The starting design is a nanobody modelled against an LptE family protein from a Chitinophagaceae bacterium. It lies across the target's strands, with CDR2 at the centre of the contact. All structures and binding changes here are computed, reflecting how a structure prediction judges each interface, and none is measured.

Target: MANTGCGVYRFADISIPDSIKTVKINYFENRAPYINPQLSPRLTDAVRQKIVQQTKLTQTNNDNADWVLDATITNYSVSTAGVSQGQAAQNRLTVTVHIVRLDQKGNKTVEYDISRNFDFPASQSITEAETAKFPEMIKGLTDDIFNRIFSDW

Starting binder: QVQLVETGGGLVQPGGSLRLSCAASGFTVGDYLMGWARQVPGKGLEWVSYISLSDNTYYQSSVKGRFTISRDNAKSTVYLQMNSLKPEDTAVYYCARGGGSSGPRESLGGFAYWGQGTQVTVSS

The two are predicted to dock like this:
Amino acid sequence: MANTGCGVYRFADISIPDSIKTVKINYFENRAPYINPQLSPRLTDAVRQKIVQQTKLTQTNNDNADWVLDATITNYSVSTAGVSQGQAAQNRLTVTVHIVRLDQKGNKTVEYDISRNFDFPASQSITEAETAKFPEMIKGLTDDIFNRIFSDW
Amino acid sequence: QVQLVETGGGLVQPGGSLRLSCAASGFTVGDYLMGWARQVPGKGLEWVSYISLSDNTYYQSSVKGRFTISRDNAKSTVYLQMNSLKPEDTAVYYCARGGGSSGPRESLGGFAYWGQGTQVTVSS
Repeated sequence: MANTGCGVYRFADISIPDSIKTVKINYFENRAPYINPQLSPRLTDAVRQKIVQQTKLTQTNNDNADWVLDATITNYSVSTAGVSQGQAAQNRLTVTVHIVRLDQKGNKTVEYDISRNFDFPASQSITEAETAKFPEMIKGLTDDIFNRIFSDW
Repeated sequence: QVQLVETGGGLVQPGGSLRLSCAASGFTVGDYLMGWARQVPGKGLEWVSYISLSDNTYYQSSVKGRFTISRDNAKSTVYLQMNSLKPEDTAVYYCARGGGSSGPRESLGGFAYWGQGTQVTVSS
């Protein structure tokens, strides 16, 4: 009785009920106190693009879509991640997105929190860190959001 | 301790209006998915409306255009304004809060916390 499948799951199994054909993806609104004005538009676009490319769902702006994705950026903050000689050596940017998936045909909602940390040298300003990490940030958050929403149907 | 207490139910004529209130304590209402669900006699529990952290509002098709969800963070209260009521709106109405981010697939039930419910009866 060996379940040796640790390496056989390369991606989340994407399973969408056959009755679900359309999705509305709302803009990822920022409610975090610190504001990066690029995050909301870039993350929204990246998630929409990934869903178009990797699912059979038709995106729509109609409120009567089968699924609605409502996302809010709830945290975008910097903290100390590592210390050397009694001083900060690493800082950490934490980004958290709260996702609600409304299933209008199934009469239910599902919530997810997605959070990623991005460490950077304490000598680096947050502006420099954002510039250096932004592509990785968008890619990582997008992949996490997609996999969380579309796994284990 | 999370508590949700609904008020404002009652008997109303078809075409009438009611405003339900949900007094919330133990959390900040603006930080959570909030909503209303109803138990129609002889039927299962169904969602009615919810309001997201971004203040986007959503409505079941049978109530859209007649019901309005809102919240007042200063009063820790969520409201459901119900207009043009119909006999099929007769139900026990529950205020509910989402679970937030408390682990994988907790979302399997949708809302994590519920009030005691308030009866709405629409009849002549």

Numbering is sequential along each chain. Binder S52, N56 and Y58 all hydrogen bond to target D70, while binder L33, Y50 and L53 cover target V100, L102 and H98, respectively. CDR1 reaches target R31, and CDR3 runs past target E111 and D113. Each trial modifies the current lead, initially this design.

Q: Binder S54 rests against target E29 and hydrogen bonds to T72. What does S to H at position 54 do?

A: The modelled interaction gets weaker. Histidine keeps both contacts, leans on target T72 and bonds to the A71 backbone. These additions do not explain the loss, though the ring may be awkward to accommodate.

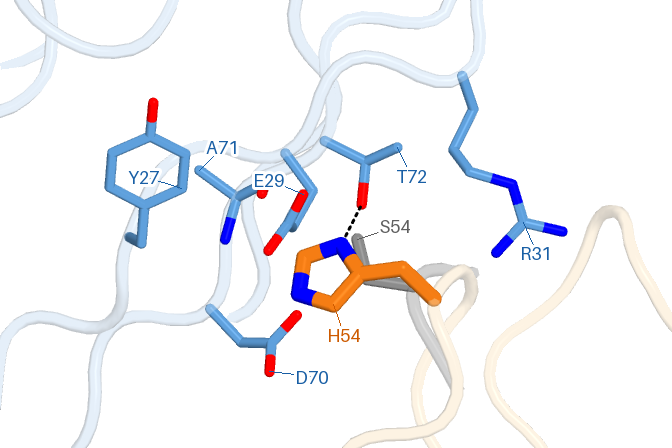
S to H at position 54 near target E29, A71 and T72, with the old side chain gray, the new one orange and target residues blue. Dashes in these pictures mark polar contacts in a single prediction; some don't hold up in repeat predictions, and the text doesn't count them.

Q: Binder L33 touches target V100 and E111, and binder S52, N56 and Y58 surround target D70. What follows from L to I at position 33, S to R at 52, N to D at 56 and Y to R at 58?

A: The variant ranks far lower and cannot be placed reliably. Replacing all three partners of target D70 probably dismantles a hydrogen bond network that arginine's opposite charge cannot rebuild, although no substitution is isolated.

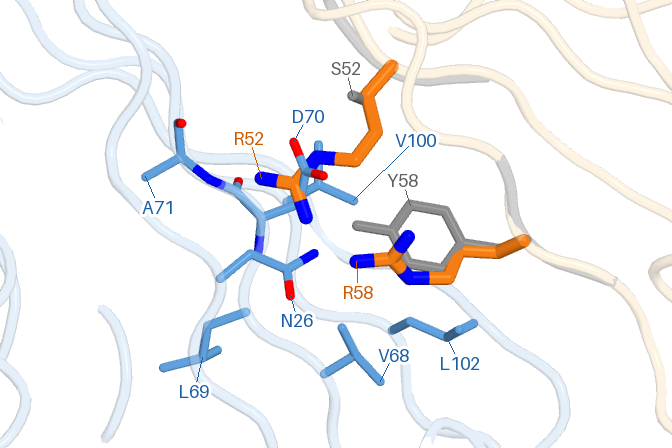
Y to R at 58 and S to R at 52, overlaid on the earlier pose near target N26, D70 and L102.

Q: Binder R105 only grazes target Y112, R148 and D152. How does R to Y at position 105 fare?

A: Predicted binding is about the same, so the lead stays. Tyrosine merely brushes target E111, and binder K64 settles against target D63. Neither side chain at 105 seems to contribute much.

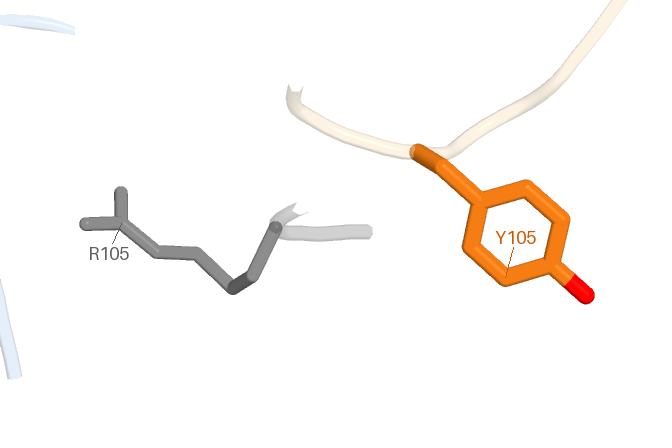
R to Y at 105, with the old binder overlaid on the new pose.

Q: Binder S54 contacts target E29 and T72, binder G100 and R105 make glancing contacts, and P104 has no steady partner. What about S to T at position 54, G to Y at 100, P to Y at 104 and R to D at 105?

A: This combination is predicted to bind far worse, with no dependable pose. Two new aromatic rings could reshape CDR3, or threonine could crowd position 54; the trial cannot separate these.

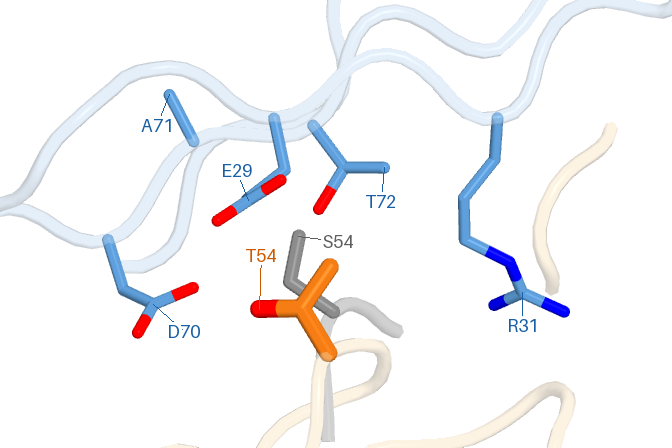
S to T at 54 near target E29, R31 and T72.

Q: Binder G30 and D31 hold target R31 by a backbone hydrogen bond and a salt bridge, while binder S102 and R105 touch little. What comes of G to S at position 30, D to S at 31, S to G at 102 and R to T at 105?

A: The ranking hardly moves, and none is kept. Both CDR1 links vanish, but binder S54 gains a backbone hydrogen bond to target R31, perhaps compensating. Binder G102 skims target D113, and T105 stays free.

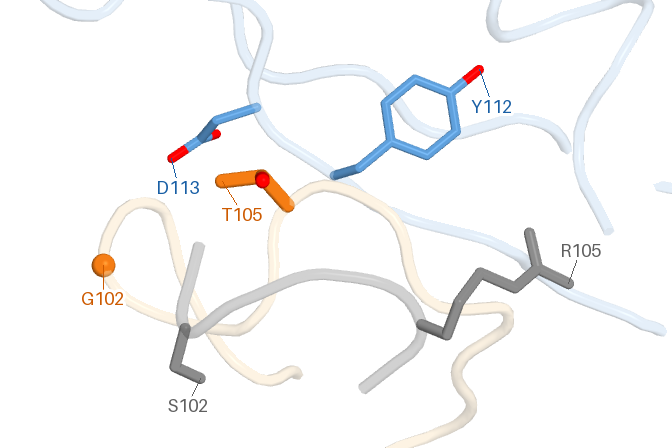
R to T at 105 and S to G at 102 near target Y112 and D113, with the old binder overlaid on the new pose.

Q: Binder R105 sits at the fringe, and binder S107 brushes target E111. What happens with R to T at position 105 and S to L at 107?

A: Expected affinity is essentially unchanged, and so is the lead. The leucine grazes target T109, and binder E106 forms a salt bridge with target K108. Such exposed charge pairs often add little.

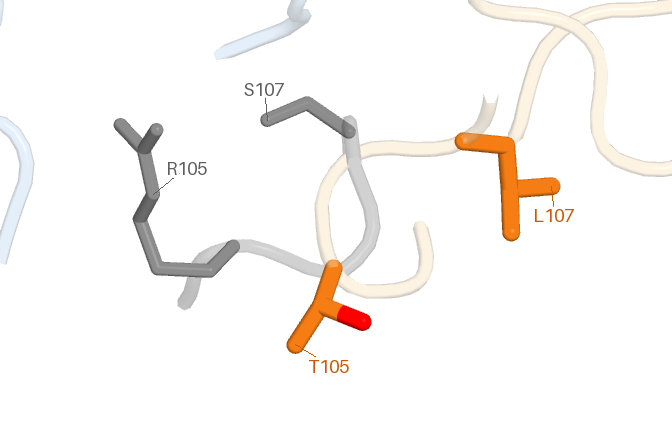
R to T at 105 and S to L at 107, with the old binder overlaid on the new pose.

Q: Binder G99 makes a backbone hydrogen bond to target E111, and binder G103 has no steady contact. How do G to Q at position 99 and G to D at 103 perform?

A: They underperform in silico. The bond survives and binder G100 adds another, but binder L33 loses contact with target E111. The loop may need glycine's flexibility at one or both positions.

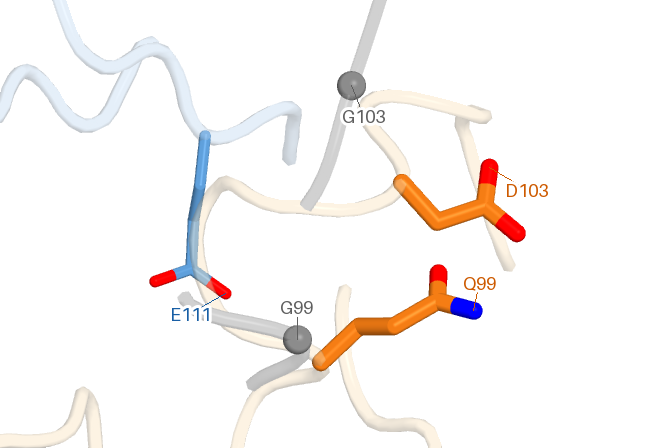
G to Q at 99 and G to D at 103, with target E111.

Q: Binder L53 lies against target T72 and H98, with a backbone hydrogen bond to R31. What is the effect of L to W at position 53?

A: It is expected to reduce affinity. Tryptophan retains those contacts and also reaches target T74, but its broad, rigid ring may fit less comfortably than leucine.

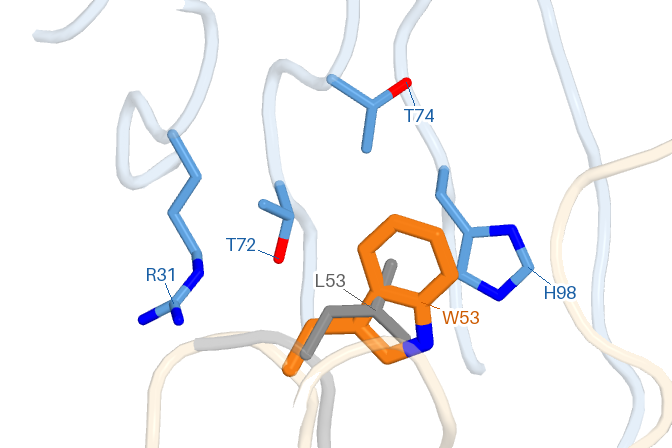
L to W at 53 among target R31, T72, T74 and H98.

Q: Binder Y50 and Y58 flank target L102, binder L53 covers target H98, and binder G98 skims target E111. What about Y to W at position 50, L to D at 53, Y to T at 58 and G to R at 98?

A: The modelled interaction gets much weaker, and no convincing pose emerges. Disrupting several nonpolar contacts together is a plausible cause.

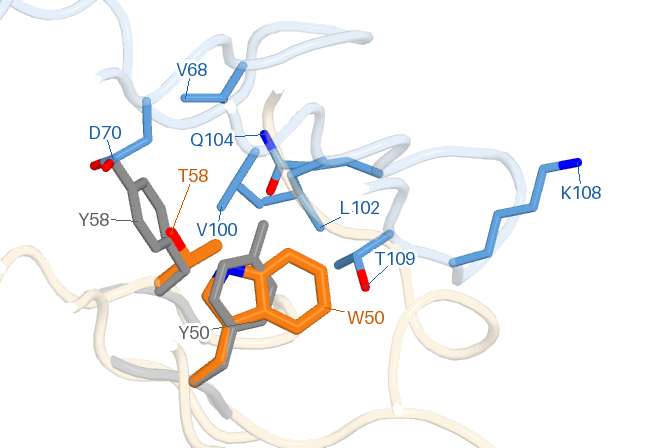
Y to T at 58 and Y to W at 50, overlaid on the earlier pose near target V68, D70, L102 and T109.

Q: Binder D31 forms a salt bridge with target R31. Does D to E at position 31 matter?

A: It ranks about level and is not adopted. The bridge disappears, while binder S54, P104 and E106 pick up target R31, Y112 and K108, respectively. Again the bridge looks dispensable.

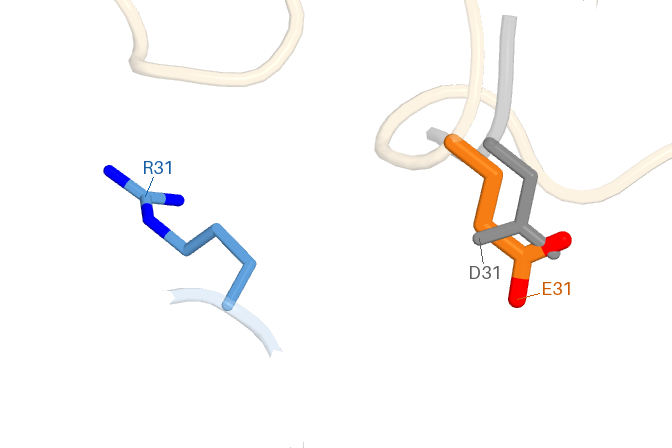
D to E at binder position 31 beside target R31.

Q: Binder L53 covers target T72 and H98, and binder S107 is peripheral. What results from L to N at position 53 and S to L at 107?

A: Predicted binding is far worse, and the placement becomes uncertain. Leucine at 107 is tolerated in an earlier combination, so suspicion falls on polar asparagine at 53.

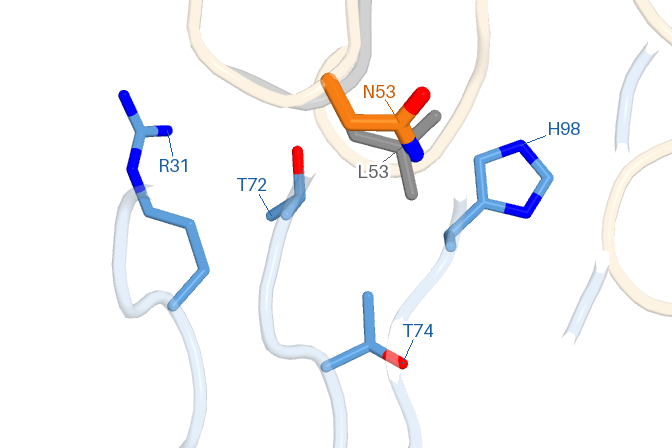
L to N at 53 near target T72 and H98.

Q: Binder S52 hydrogen bonds to target D70, and binder G109 has no lasting contact. What do S to T at position 52 and G to L at 109 do?

A: The modelled interaction gets stronger, making this the current lead. Threonine keeps the bond and, along with binder N56, nestles against target D70. Leucine meets target N107, adding a hydrogen bond between their backbones. Closer packing at either site could account for the gain.

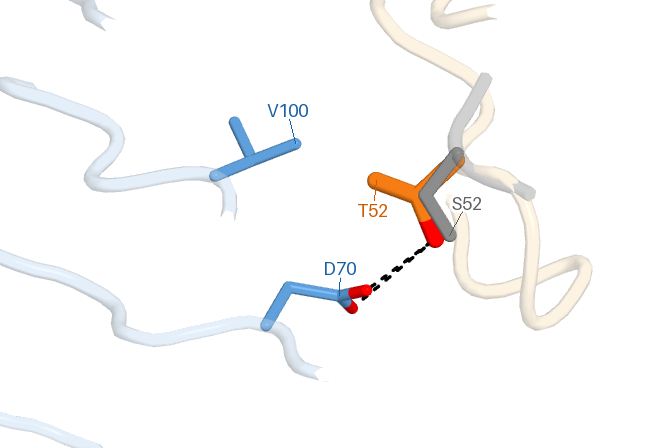
S to T at 52 beside target D70 and V100.

Q: Binder Y50 rests on target L102 and T109, while binder G98, G99 and S101 run along target E111 and D113. What follows from Y to D at position 50, G to P at 98, G to I at 99 and S to R at 101?

A: The design ranks far lower, without a trustworthy pose. Losing the aromatic ring and constraining the glycine stretch may both contribute.

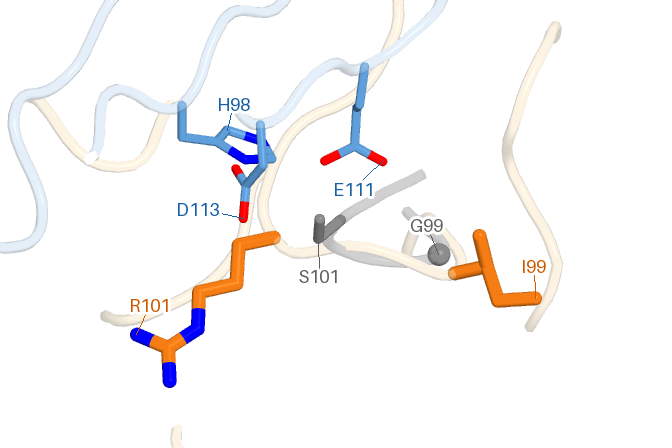
S to R at 101 and G to I at 99, overlaid on the earlier pose near target H98, E111 and D113.

Q: Binder L53 still lies against target T72 and H98. How does L to T at position 53 fare alone?

A: It underperforms badly in silico. Threonine hydrogen bonds to target T72 and makes a backbone bond to R31, but the pose moves and binder N56 and Y58 lose their packing against target D70. Leucine's nonpolar bulk apparently helps seat all of CDR2.

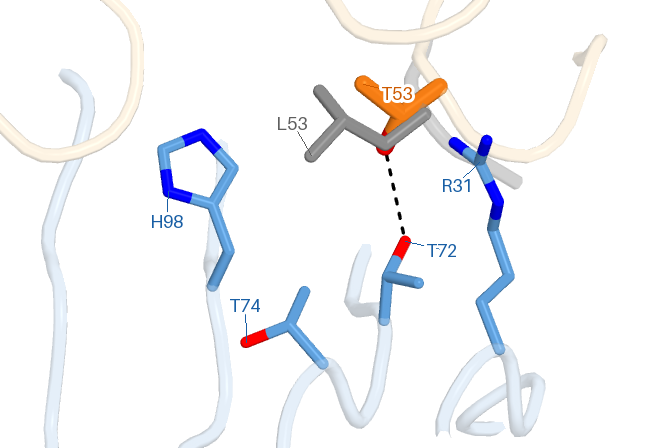
L to T at 53 near target R31, T72 and H98.

Q: In the current lead, binder R105 has no steady partner. What does R to T at position 105 do by itself?

A: The variant is predicted to bind better and becomes the current lead. Threonine has no steady partner either, but binder G30 and D31 regain their links to target R31. Local contacts do not explain the gain, which earlier combinations containing this substitution do not show.

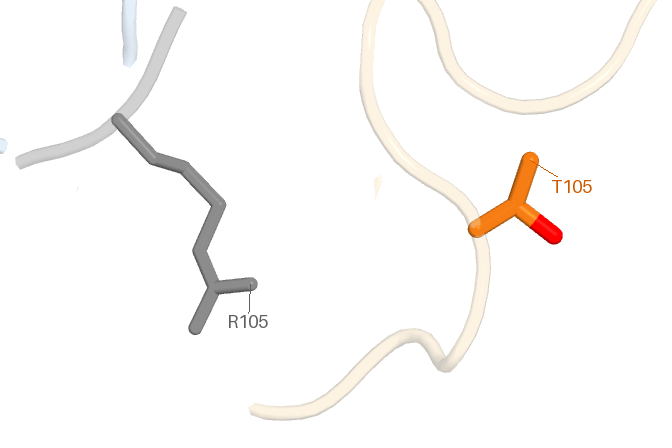
R to T at 105, with the old binder overlaid on the new pose.

Q: Binder G30 makes a backbone hydrogen bond to target R31. What about G to D at position 30?

A: The modelled interaction holds steady, and the lead stands. The bond persists, as suits one that needs no particular side chain, while binder L33 loses touch with target E111.

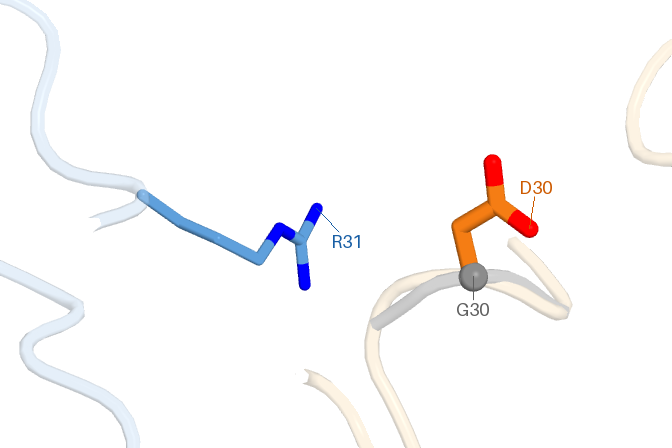
G to D at 30 beside target R31.

Q: Binder G30 bonds to target R31, binder S54 contacts target E29 and T72, and binder P104 and S107 are free. What comes of G to D at position 30, S to A at 54, P to E at 104 and S to L at 107?

A: Together they rank higher, and all four are kept. Aspartate retains the bond to target R31; alanine still touches target E29 and makes a backbone hydrogen bond to T72. The new CDR3 side chains only skim the target, but binder G103 pairs its backbone with that of target E111, and binder T105 meets target V110. CDR3 may be better seated, though no single substitution can claim the credit.

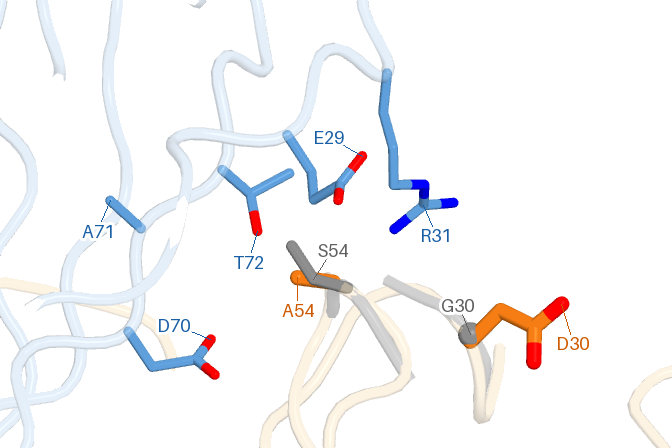
S to A at 54 and G to D at 30 near target E29, R31 and T72.

Q: Binder L53 covers target T72 and H98, and binder L109 touches target N107. What happens with L to A at position 53 and L to D at 109?

A: Expected affinity falls sharply. Both leucines' contacts disappear, leaving alanine a backbone hydrogen bond to target R31. The binder shifts, and its Y58 no longer presses against target D70. This resembles the result for threonine at 53, though aspartate at 109 may share the blame.

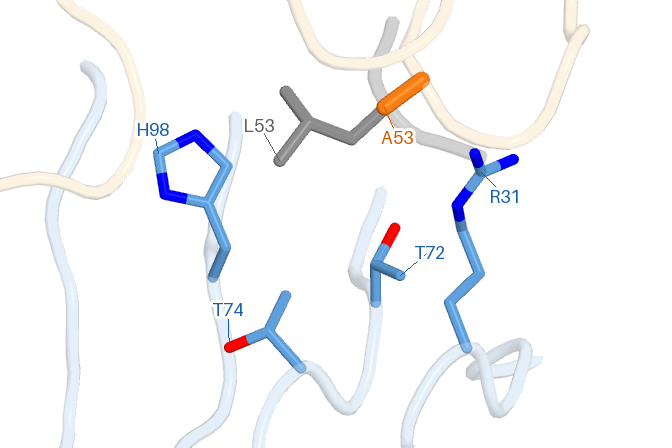
L to A at 53 near target R31, T72 and H98.

The best design ranks far higher than the start and has a confidently predicted interface. It carries the new binder residues D30, T52, A54, E104, T105, L107 and L109.

Final binder: QVQLVETGGGLVQPGGSLRLSCAASGFTVDDYLMGWARQVPGKGLEWVSYITLADNTYYQSSVKGRFTISRDNAKSTVYLQMNSLKPEDTAVYYCARGGGSSGETELLLGFAYWGQGTQVTVSS

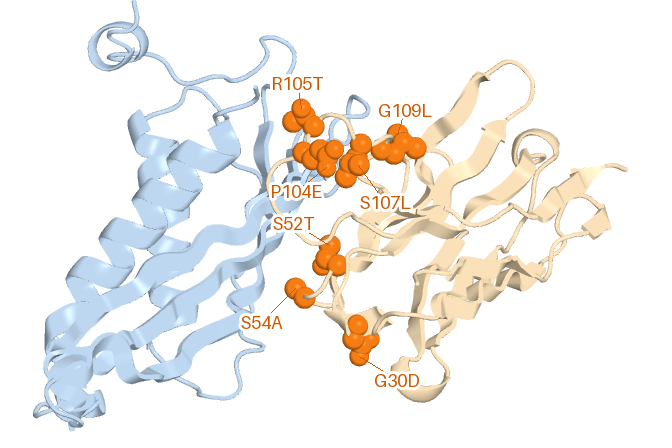
The final complex, with the target pale blue, the binder pale orange and side chains that differ from the start as orange spheres.

The predictions favor a binder anchored by CDR2. Its T52, N56 and Y58 supply hydrogen bonds and close packing around target D70, and a medium-sized nonpolar residue at 53 covers target T72 and H98. Leucine there outranks every variant that replaces it. Beside this core, the favored designs keep binder position 54 small, Y50 against target L102 and L33 against target V100.

In CDR3, the predictions favor glycines that offer backbone bonds to target E111, threonine at 105, and possibly leucine at 109 against target N107. CDR1's links to target R31 appear more negotiable. The changes to avoid are polar, tiny or oversized residues at 53, a bulky ring at 54, and wholesale replacement of the residues around target D70 or the CDR3 glycines.